Stepwise changes to a minibinder against a cyanobacterial nucleotidyl transferase domain

The target, a polymerase nucleotidyl transferase domain-containing protein from Cyanophyceae: MLNLHGSYSKNINLPFDPIKNFCTKWQVSELALFGSVLRDDFRPDSDIDLLVTFSPDADWSLFDHIQMQQELTTILQRKVDLVSKRAIARSQNQIRRQEILSTAQVIYPTNTYVK

The starting 80-residue minibinder: SLLSEKELEKILQDLRIEGIKYLKKRFDFDINDPEHSRKFKKLFSKAVKEAKKEYKKNGYKNREEVIEELRKFIKIKDLQ

The two are predicted to dock like this:
Amino acid sequence: MLNLHGSYSKNINLPFDPIKNFCTKWQVSELALFGSVLRDDFRPDSDIDLLVTFSPDADWSLFDHIQMQQELTTILQRKVDLVSKRAIARSQNQIRRQEILSTAQVIYPTNTYVK
Amino acid sequence: SLLSEKELEKILQDLRIEGIKYLKKRFDFDINDPEHSRKFKKLFSKAVKEAKKEYKKNGYKNREEVIEELRKFIKIKDLQ
Repeated sequence: MLNLHGSYSKNINLPFDPIKNFCTKWQVSELALFGSVLRDDFRPDSDIDLLVTFSPDADWSLFDHIQMQQELTTILQRKVDLVSKRAIARSQNQIRRQEILSTAQVIYPTNTYVK
Repeated sequence: SLLSEKELEKILQDLRIEGIKYLKKRFDFDINDPEHSRKFKKLFSKAVKEAKKEYKKNGYKNREEVIEELRKFIKIKDLQ
């Protein structure tokens, strides 16, 4: 199911305008789905895993991140787990790093052209 | 309807625990790593000191106001 103001993942509806407004507010340069939401084992009570990258100028605190996670939970009407892409890229956990970075599906920014 | 000192201490203690759990899953943070622990304890202690200063000046109505004050501190860049 697709519309002009949203996008669709296999398992969830992604309201484009609230997500865009969130990313503008928090200086997000990239937001991506990962984890079970991209797979067939996603359940109705599963958390939505999101991978976030911020503009270089952003200087958010721990409690800013917690607030962001709460805002996304409201937007998506399901518990969100908001994970830092830069932290995962530096992680010593090679299995987790490889799985997340190789499977993540970017949902912001949206790309309306093909190069 | 301002928070008591006991209520403030409980909220700060809960937020410390919540913060450690949040960091572990999302930022490759391990409270058992001595360097991670040292950085977090230093930053959280500073944040609590400043939040208590604000409490003595104006008080807080609820947990949300305490969190709003804490948002000024514990920058992710300083933990990494």

The site on the target comprised a loop from Asp59 to Ser61, a helix exposing hydrophobic Leu62, Phe63 and Ile66 beside polar His65 and Gln69, and a strand from Asp81 to Ser84 leading into another helix. The binder met it mainly with its first and third helices and the loops following them.

All structures and binding outcomes here were computed, with none measured in the laboratory. Each step modified the best design so far, called the parent.

Step 1. Three binder replacements came together: phenylalanine 27 to glutamine, arginine 71 to glutamine and glutamine 80 to histidine. Phe27 had rested on target His65, Ser84 and Ala87, Arg71 had touched target Ser61 and Phe63 and paired with Asp64, and Gln80 had hydrogen-bonded to target Arg90. The modelled interface deteriorated sharply. The variant could not be placed reliably, and no single replacement could be blamed.

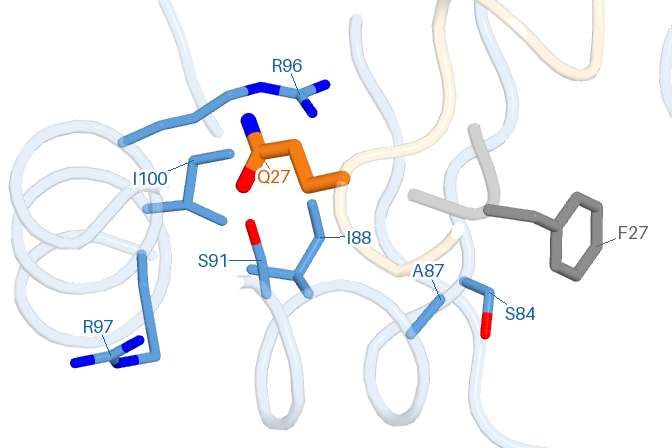
Phenylalanine 27 to glutamine overlaid on the parent's pose near target Ser84, Ala87 and Arg96, with the old side chain gray, the new one orange and target residues blue. In every panel, a dashed line is a polar contact in that particular model; the description keeps to bonds found in a majority of the models.

Step 2. The binder's ring against target His65, Ser84 and Ala87 was changed alone, phenylalanine 27 to methionine. The result was expected to be a much weaker binder, and its position on the target was uncertain. Methionine is hydrophobic but flexible, so the spot probably needed a flat, rigid shape as well.

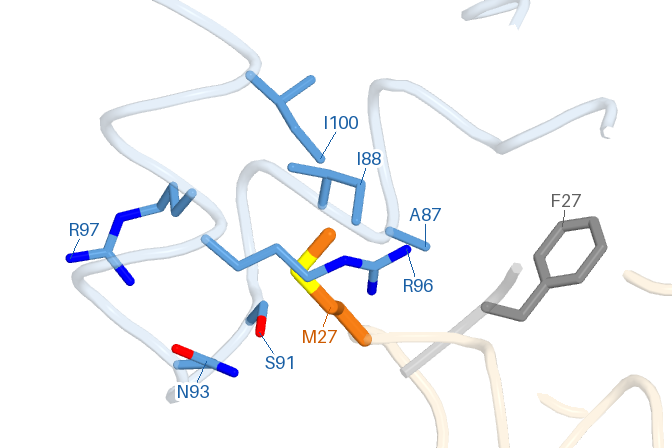
Phenylalanine 27 to methionine overlaid on the parent's pose near target Ala87, Ile88 and Arg96.

Step 3. The binder changed arginine 26 to asparagine and leucine 70 to phenylalanine. Arg26 had formed a salt bridge with target Asp81 and touched Gln69, Leu82, Val83 and Ser84, while Leu70 lay against target Phe63. The modelled interface held roughly level, and the parent stayed. Asn26 only grazed the target, and Phe70 still met Phe63. New contacts, including binder Glu18 against target Ile66, may have offset the losses.

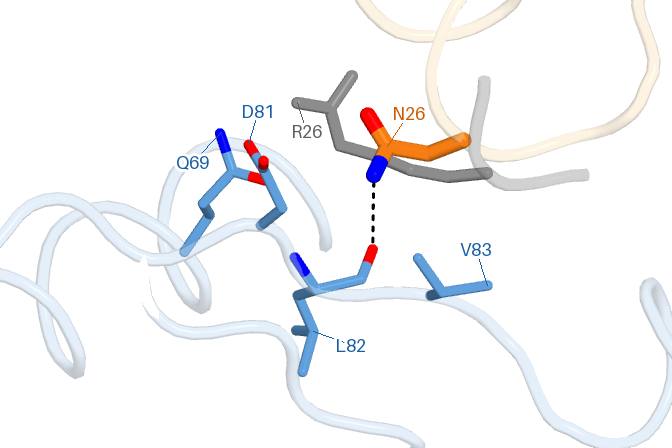
Arginine 26 to asparagine beside target Gln69, Asp81, Leu82 and Val83.

Step 4. The binder's closing loop changed lysine 75 to proline. The lysine had touched target Asp59 and Ser61 and hydrogen-bonded to the Asp59 backbone. A far weaker binder was predicted, with no dependable binding arrangement. Proline restricts the backbone and may have disturbed the hydrogen bonds that neighboring Ile74 and Ile76 made to target Leu62 and Trp60.

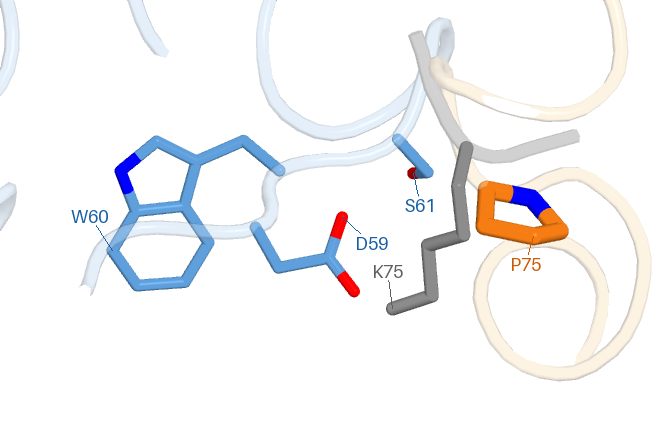
Lysine 75 to proline beside target Asp59, Trp60 and Ser61.

Step 5. Phenylalanine 27 to tyrosine was paired with leucine 70 to isoleucine, altering the binder's contacts with target His65, Ser84 and Ala87 and with target Phe63, respectively. The modelled interface deteriorated greatly, leaving no trustworthy placement. The added hydroxyl might have lacked room, or the branched isoleucine might have suited the helix poorly.

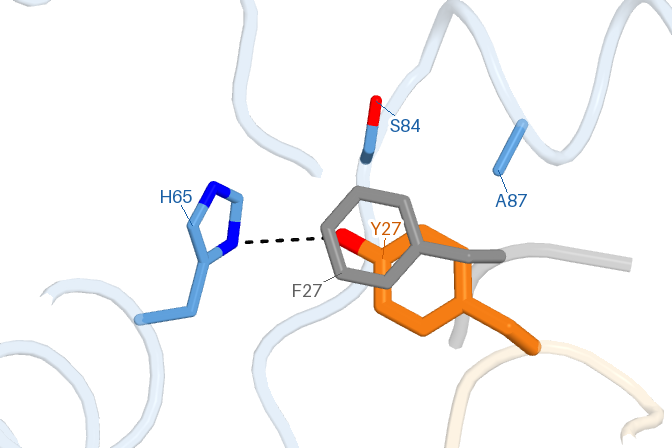
Phenylalanine 27 to tyrosine beside target His65, Ser84 and Ala87.

Step 6. The binder's first helix took tyrosine 22 to methionine and arginine 26 to glutamine. Tyr22 had spanned target Leu62, His65, Ile66 and Gln69 and hydrogen-bonded to the His65 backbone, while Arg26 had paired with target Asp81. This variant was expected to bind more weakly. Met22 kept the packing but lost the hydrogen bond, and Gln26 traded the salt bridge for bonds to target His65 and the Leu82 backbone. Since step 3 had tolerated losing Arg26, the missing tyrosine was the likelier cause.

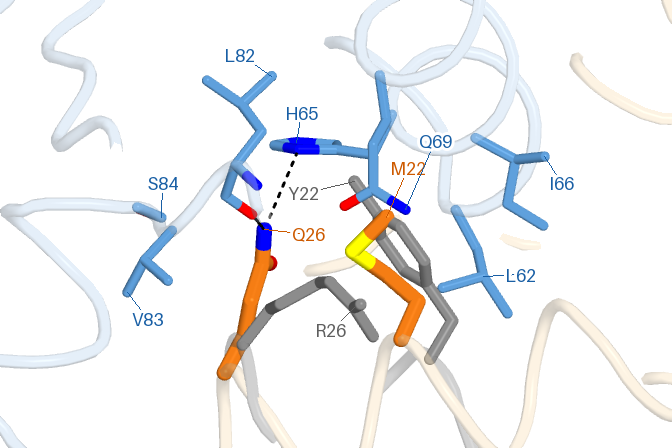
Arginine 26 to glutamine and tyrosine 22 to methionine near target Leu62, His65, Gln69 and Leu82.

Step 7. Adjacent binder residues changed, arginine 26 to valine and phenylalanine 27 to tyrosine. Between them they had covered target His65, Gln69, Ala87 and the strand. The modelled interface deteriorated severely, and no clear binding mode emerged. Tyr27 was shared with step 5, which cast suspicion on its hydroxyl without isolating it.

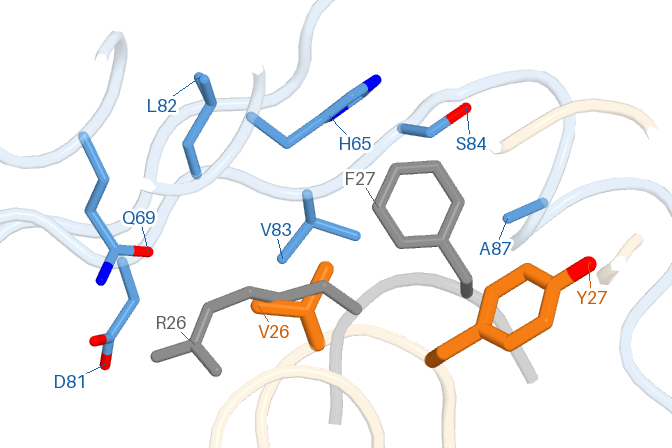
Arginine 26 to valine and phenylalanine 27 to tyrosine beside target His65, Asp81, Ser84 and Ala87.

Step 8. The binder received arginine 26 to asparagine, arginine 71 to histidine and lysine 75 to tyrosine. The old residues had engaged target Asp81, Asp64 and Asp59, respectively. The prediction was for a much weaker binder. Asn26 bonded to the target strand's backbone and Tyr75 lay along the target loop, but His71 lost both the Asp64 salt bridge and the Phe63 contact. Removing three positive charges facing acidic residues plausibly cost more than the new contacts returned.

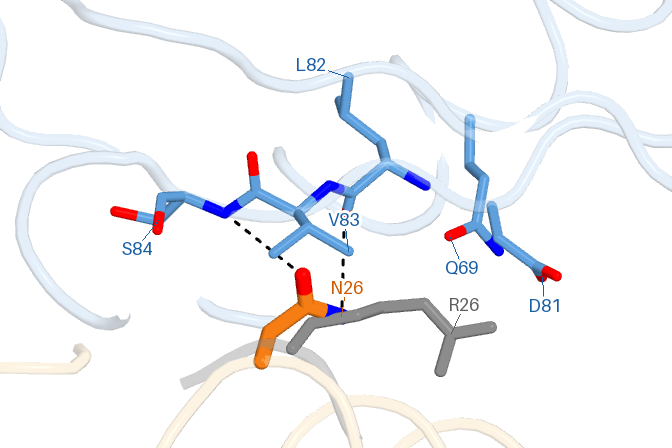
Arginine 26 to asparagine beside target Gln69 and the strand from Asp81 to Ser84.

Step 9. Phenylalanine 27 to glutamine was tried alone, at the binder's contact with target His65, Ser84 and Ala87. The modelled interface deteriorated drastically, with no settled placement. This replacement was therefore sufficient for a loss like that in step 1, probably because a polar amide could not reproduce the ring's packing.

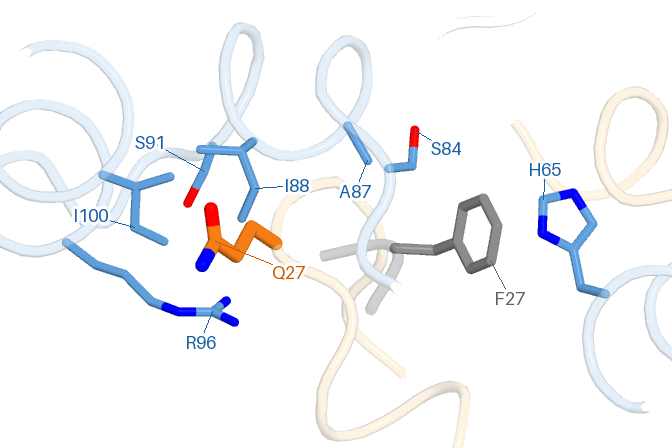
Phenylalanine 27 to glutamine overlaid on the parent's pose near target His65, Ser84 and Ala87.

Step 10. The binder replacements were phenylalanine 40 to leucine, leucine 70 to methionine and lysine 75 to glutamate. Phe40 had brushed target Leu62, Leu70 had met Phe63, and Lys75 had contacted Asp59 and Ser61. Expected binding was far weaker, and the complex was too uncertain to interpret. Repulsion between Glu75 and target Asp59 was one possible cause, and disturbed packing within the binder another.

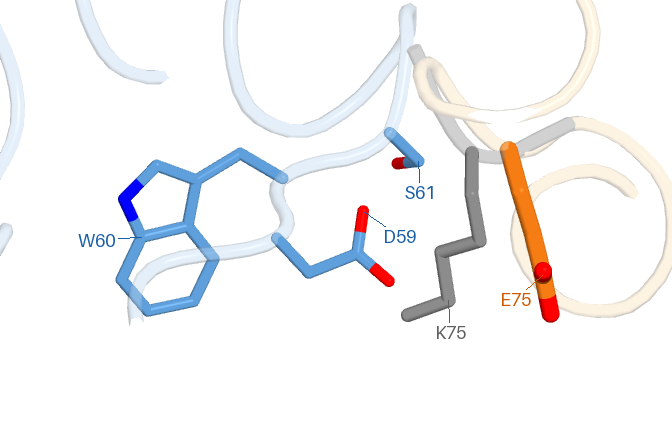
Lysine 75 to glutamate beside target Asp59, Trp60 and Ser61.

Step 11. Arginine 26 to asparagine was combined with lysine 77 to arginine. Binder Arg26 had reached target Gln69 and the strand, and Lys77 had rested on target Asp59. The modelled interface improved, and this variant became the parent. Arg77 formed a salt bridge with Asp59, while Asn26 lay against target Leu82 and Val83. Binder Tyr22 shifted its hydrogen bonding to the target's His65 side chain and Leu82 backbone. Either the added bridge or this rearrangement could have explained the gain.

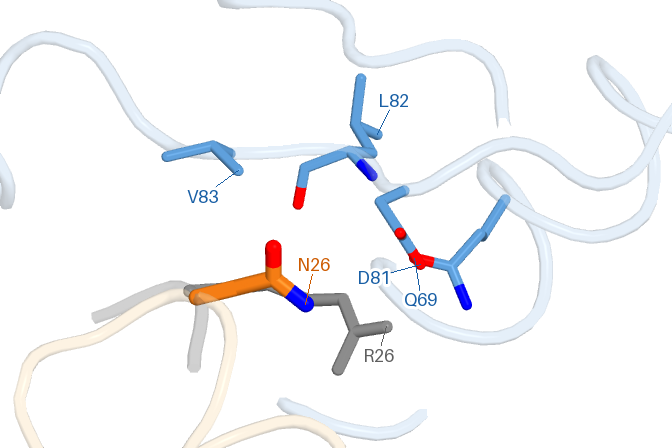
Arginine 26 to asparagine near target Gln69, Asp81, Leu82 and Val83.

Step 12. The binder changed serine 1 to glutamine and isoleucine 74 to valine. Ser1 had no lasting target contact, whereas Ile74 touched target Leu62 and Phe63 and shared a backbone hydrogen bond with Leu62. A weaker binder was predicted. Gln1 stayed clear of the target and Val74 kept those contacts, but binder Asn26, Phe27 and Lys75 lost some packing. The smaller valine may have loosened the fit, although its own contacts did not explain the result.

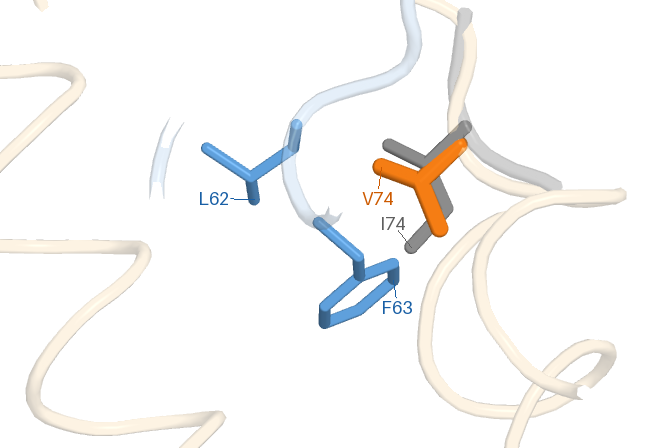
Isoleucine 74 to valine beside target Leu62 and Phe63.

Step 13. The single binder replacement was isoleucine 76 to valine. Ile76 had touched target Ser61, Leu62 and His65, with its backbone bonded to Trp60. The modelled interface was essentially unchanged, so the parent was kept. Val76 retained only the Trp60 bond and the His65 contact. New bonds from binder Asn26 to the target strand perhaps balanced this and the contacts lost by binder Tyr22.

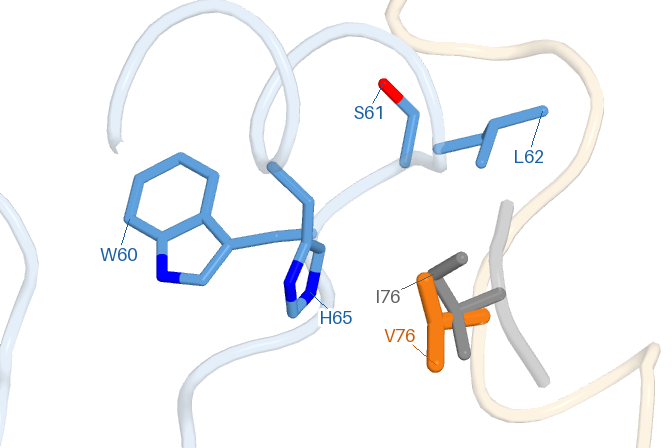
Isoleucine 76 to valine beside target Trp60, Ser61, Leu62 and His65.

Step 14. The binder took glutamate 18 to leucine, glycine 19 to alanine and arginine 77 to lysine. Glu18 had lain on target Ile66, Gly19 had grazed Leu62 and Ile66, and Arg77 had paired with Asp59. The variant was expected to be a stronger binder and became the parent. Leu18 gave Ile66 a hydrophobic partner, Lys77 kept the salt bridge, and binder Tyr22 and Asn26 gained hydrogen bonds to target Gln69. Ala19 hardly met the target but may have steadied its helix. The credit could not be divided.

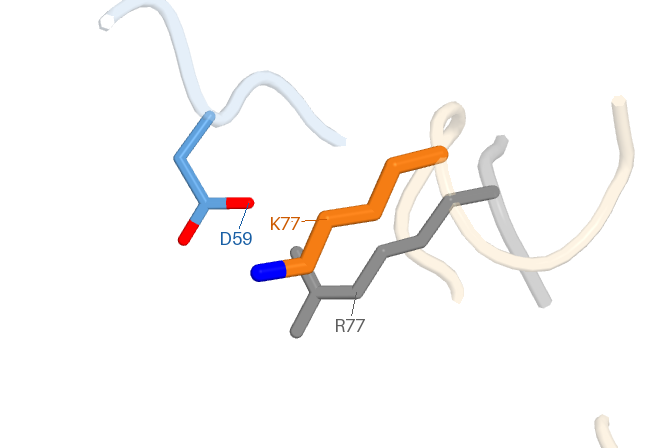
Arginine 77 to lysine beside target Asp59.

Step 15. Tyrosine 22 to tryptophan enlarged the binder ring that covered target Leu62, His65, Ile66 and Gln69 and hydrogen-bonded to His65 and Gln69. The modelled interface deteriorated. Trp22 touched only Leu62 and His65 and made none of those bonds, and binder Asn26 lost its hold on target Gln69 and Leu82. As with methionine in step 6, the absent hydroxyl probably mattered, here compounded by bulk.

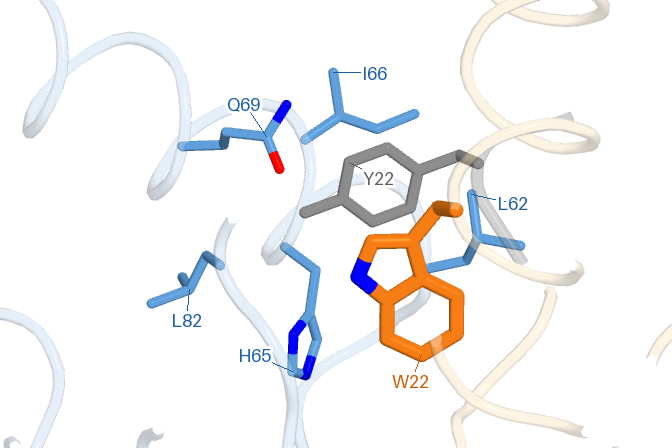
Tyrosine 22 to tryptophan among target Leu62, His65, Ile66, Gln69 and Leu82.

Step 16. Isoleucine 76 to valine was applied to the current parent, where binder Ile76 touched target Ser61 and Leu62 and bonded to the Trp60 backbone. This time the modelled interface improved, and the replacement was kept. Val76 preserved the bond and nestled against Trp60, Ser61 and His65. Binder Lys75 gained a salt bridge to target Asp59, and binder Leu79 reached target Leu62. The contrast with step 13 suggested that the smaller side chain helped the loop settle only alongside the step 14 replacements.

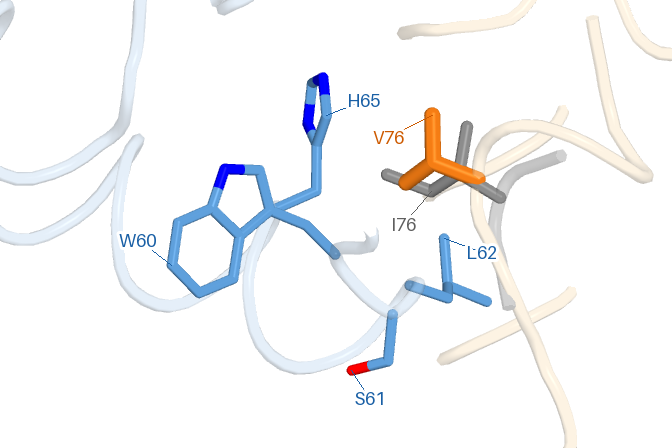
Isoleucine 76 to valine near target Trp60, Ser61, Leu62 and His65.

The step 16 design was the best overall. It differed from the start at Leu18, Ala19, Asn26 and Val76, had a confidently modelled interface, and was expected to be a much stronger binder.

Its sequence: SLLSEKELEKILQDLRILAIKYLKKNFDFDINDPEHSRKFKKLFSKAVKEAKKEYKKNGYKNREEVIEELRKFIKVKDLQ

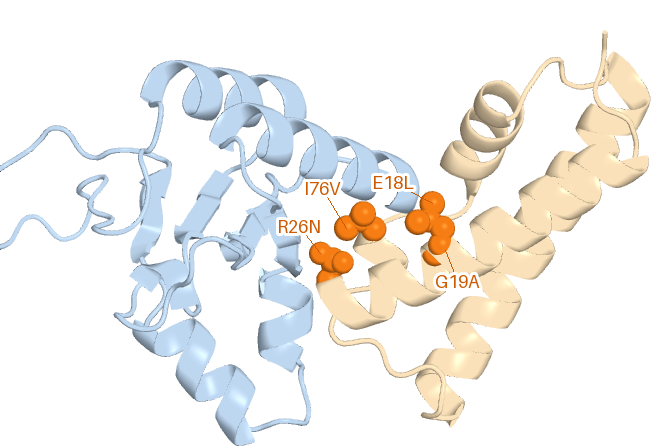
The final complex, with the target pale blue, the binder pale orange and side chains that differ from the start as orange spheres.

For this target, the predictions favored a hydrophobic center with polar contacts around it. Binder Leu15, Leu18, Leu23, Leu70 and Ile74 covered target Leu62, Phe63 and Ile66. Two binder rings appeared especially important: phenylalanine at 27 against target His65, Ser84 and Ala87, and tyrosine at 22, which both packed on the target helix and hydrogen-bonded to it. Every variant that replaced either ring was predicted to bind more weakly.

At the edges, the favored design placed binder Arg71 by target Asp64, Lys75 and Lys77 by target Asp59, and Lys25 by target Asp81. A short polar asparagine sufficed at binder position 26, and valine suited 76 in the final setting. The predictions argued against proline in the binder loop that bonded to the target backbone and, less directly, against shrinking Ile74 or removing the positive charges at 71 and 75.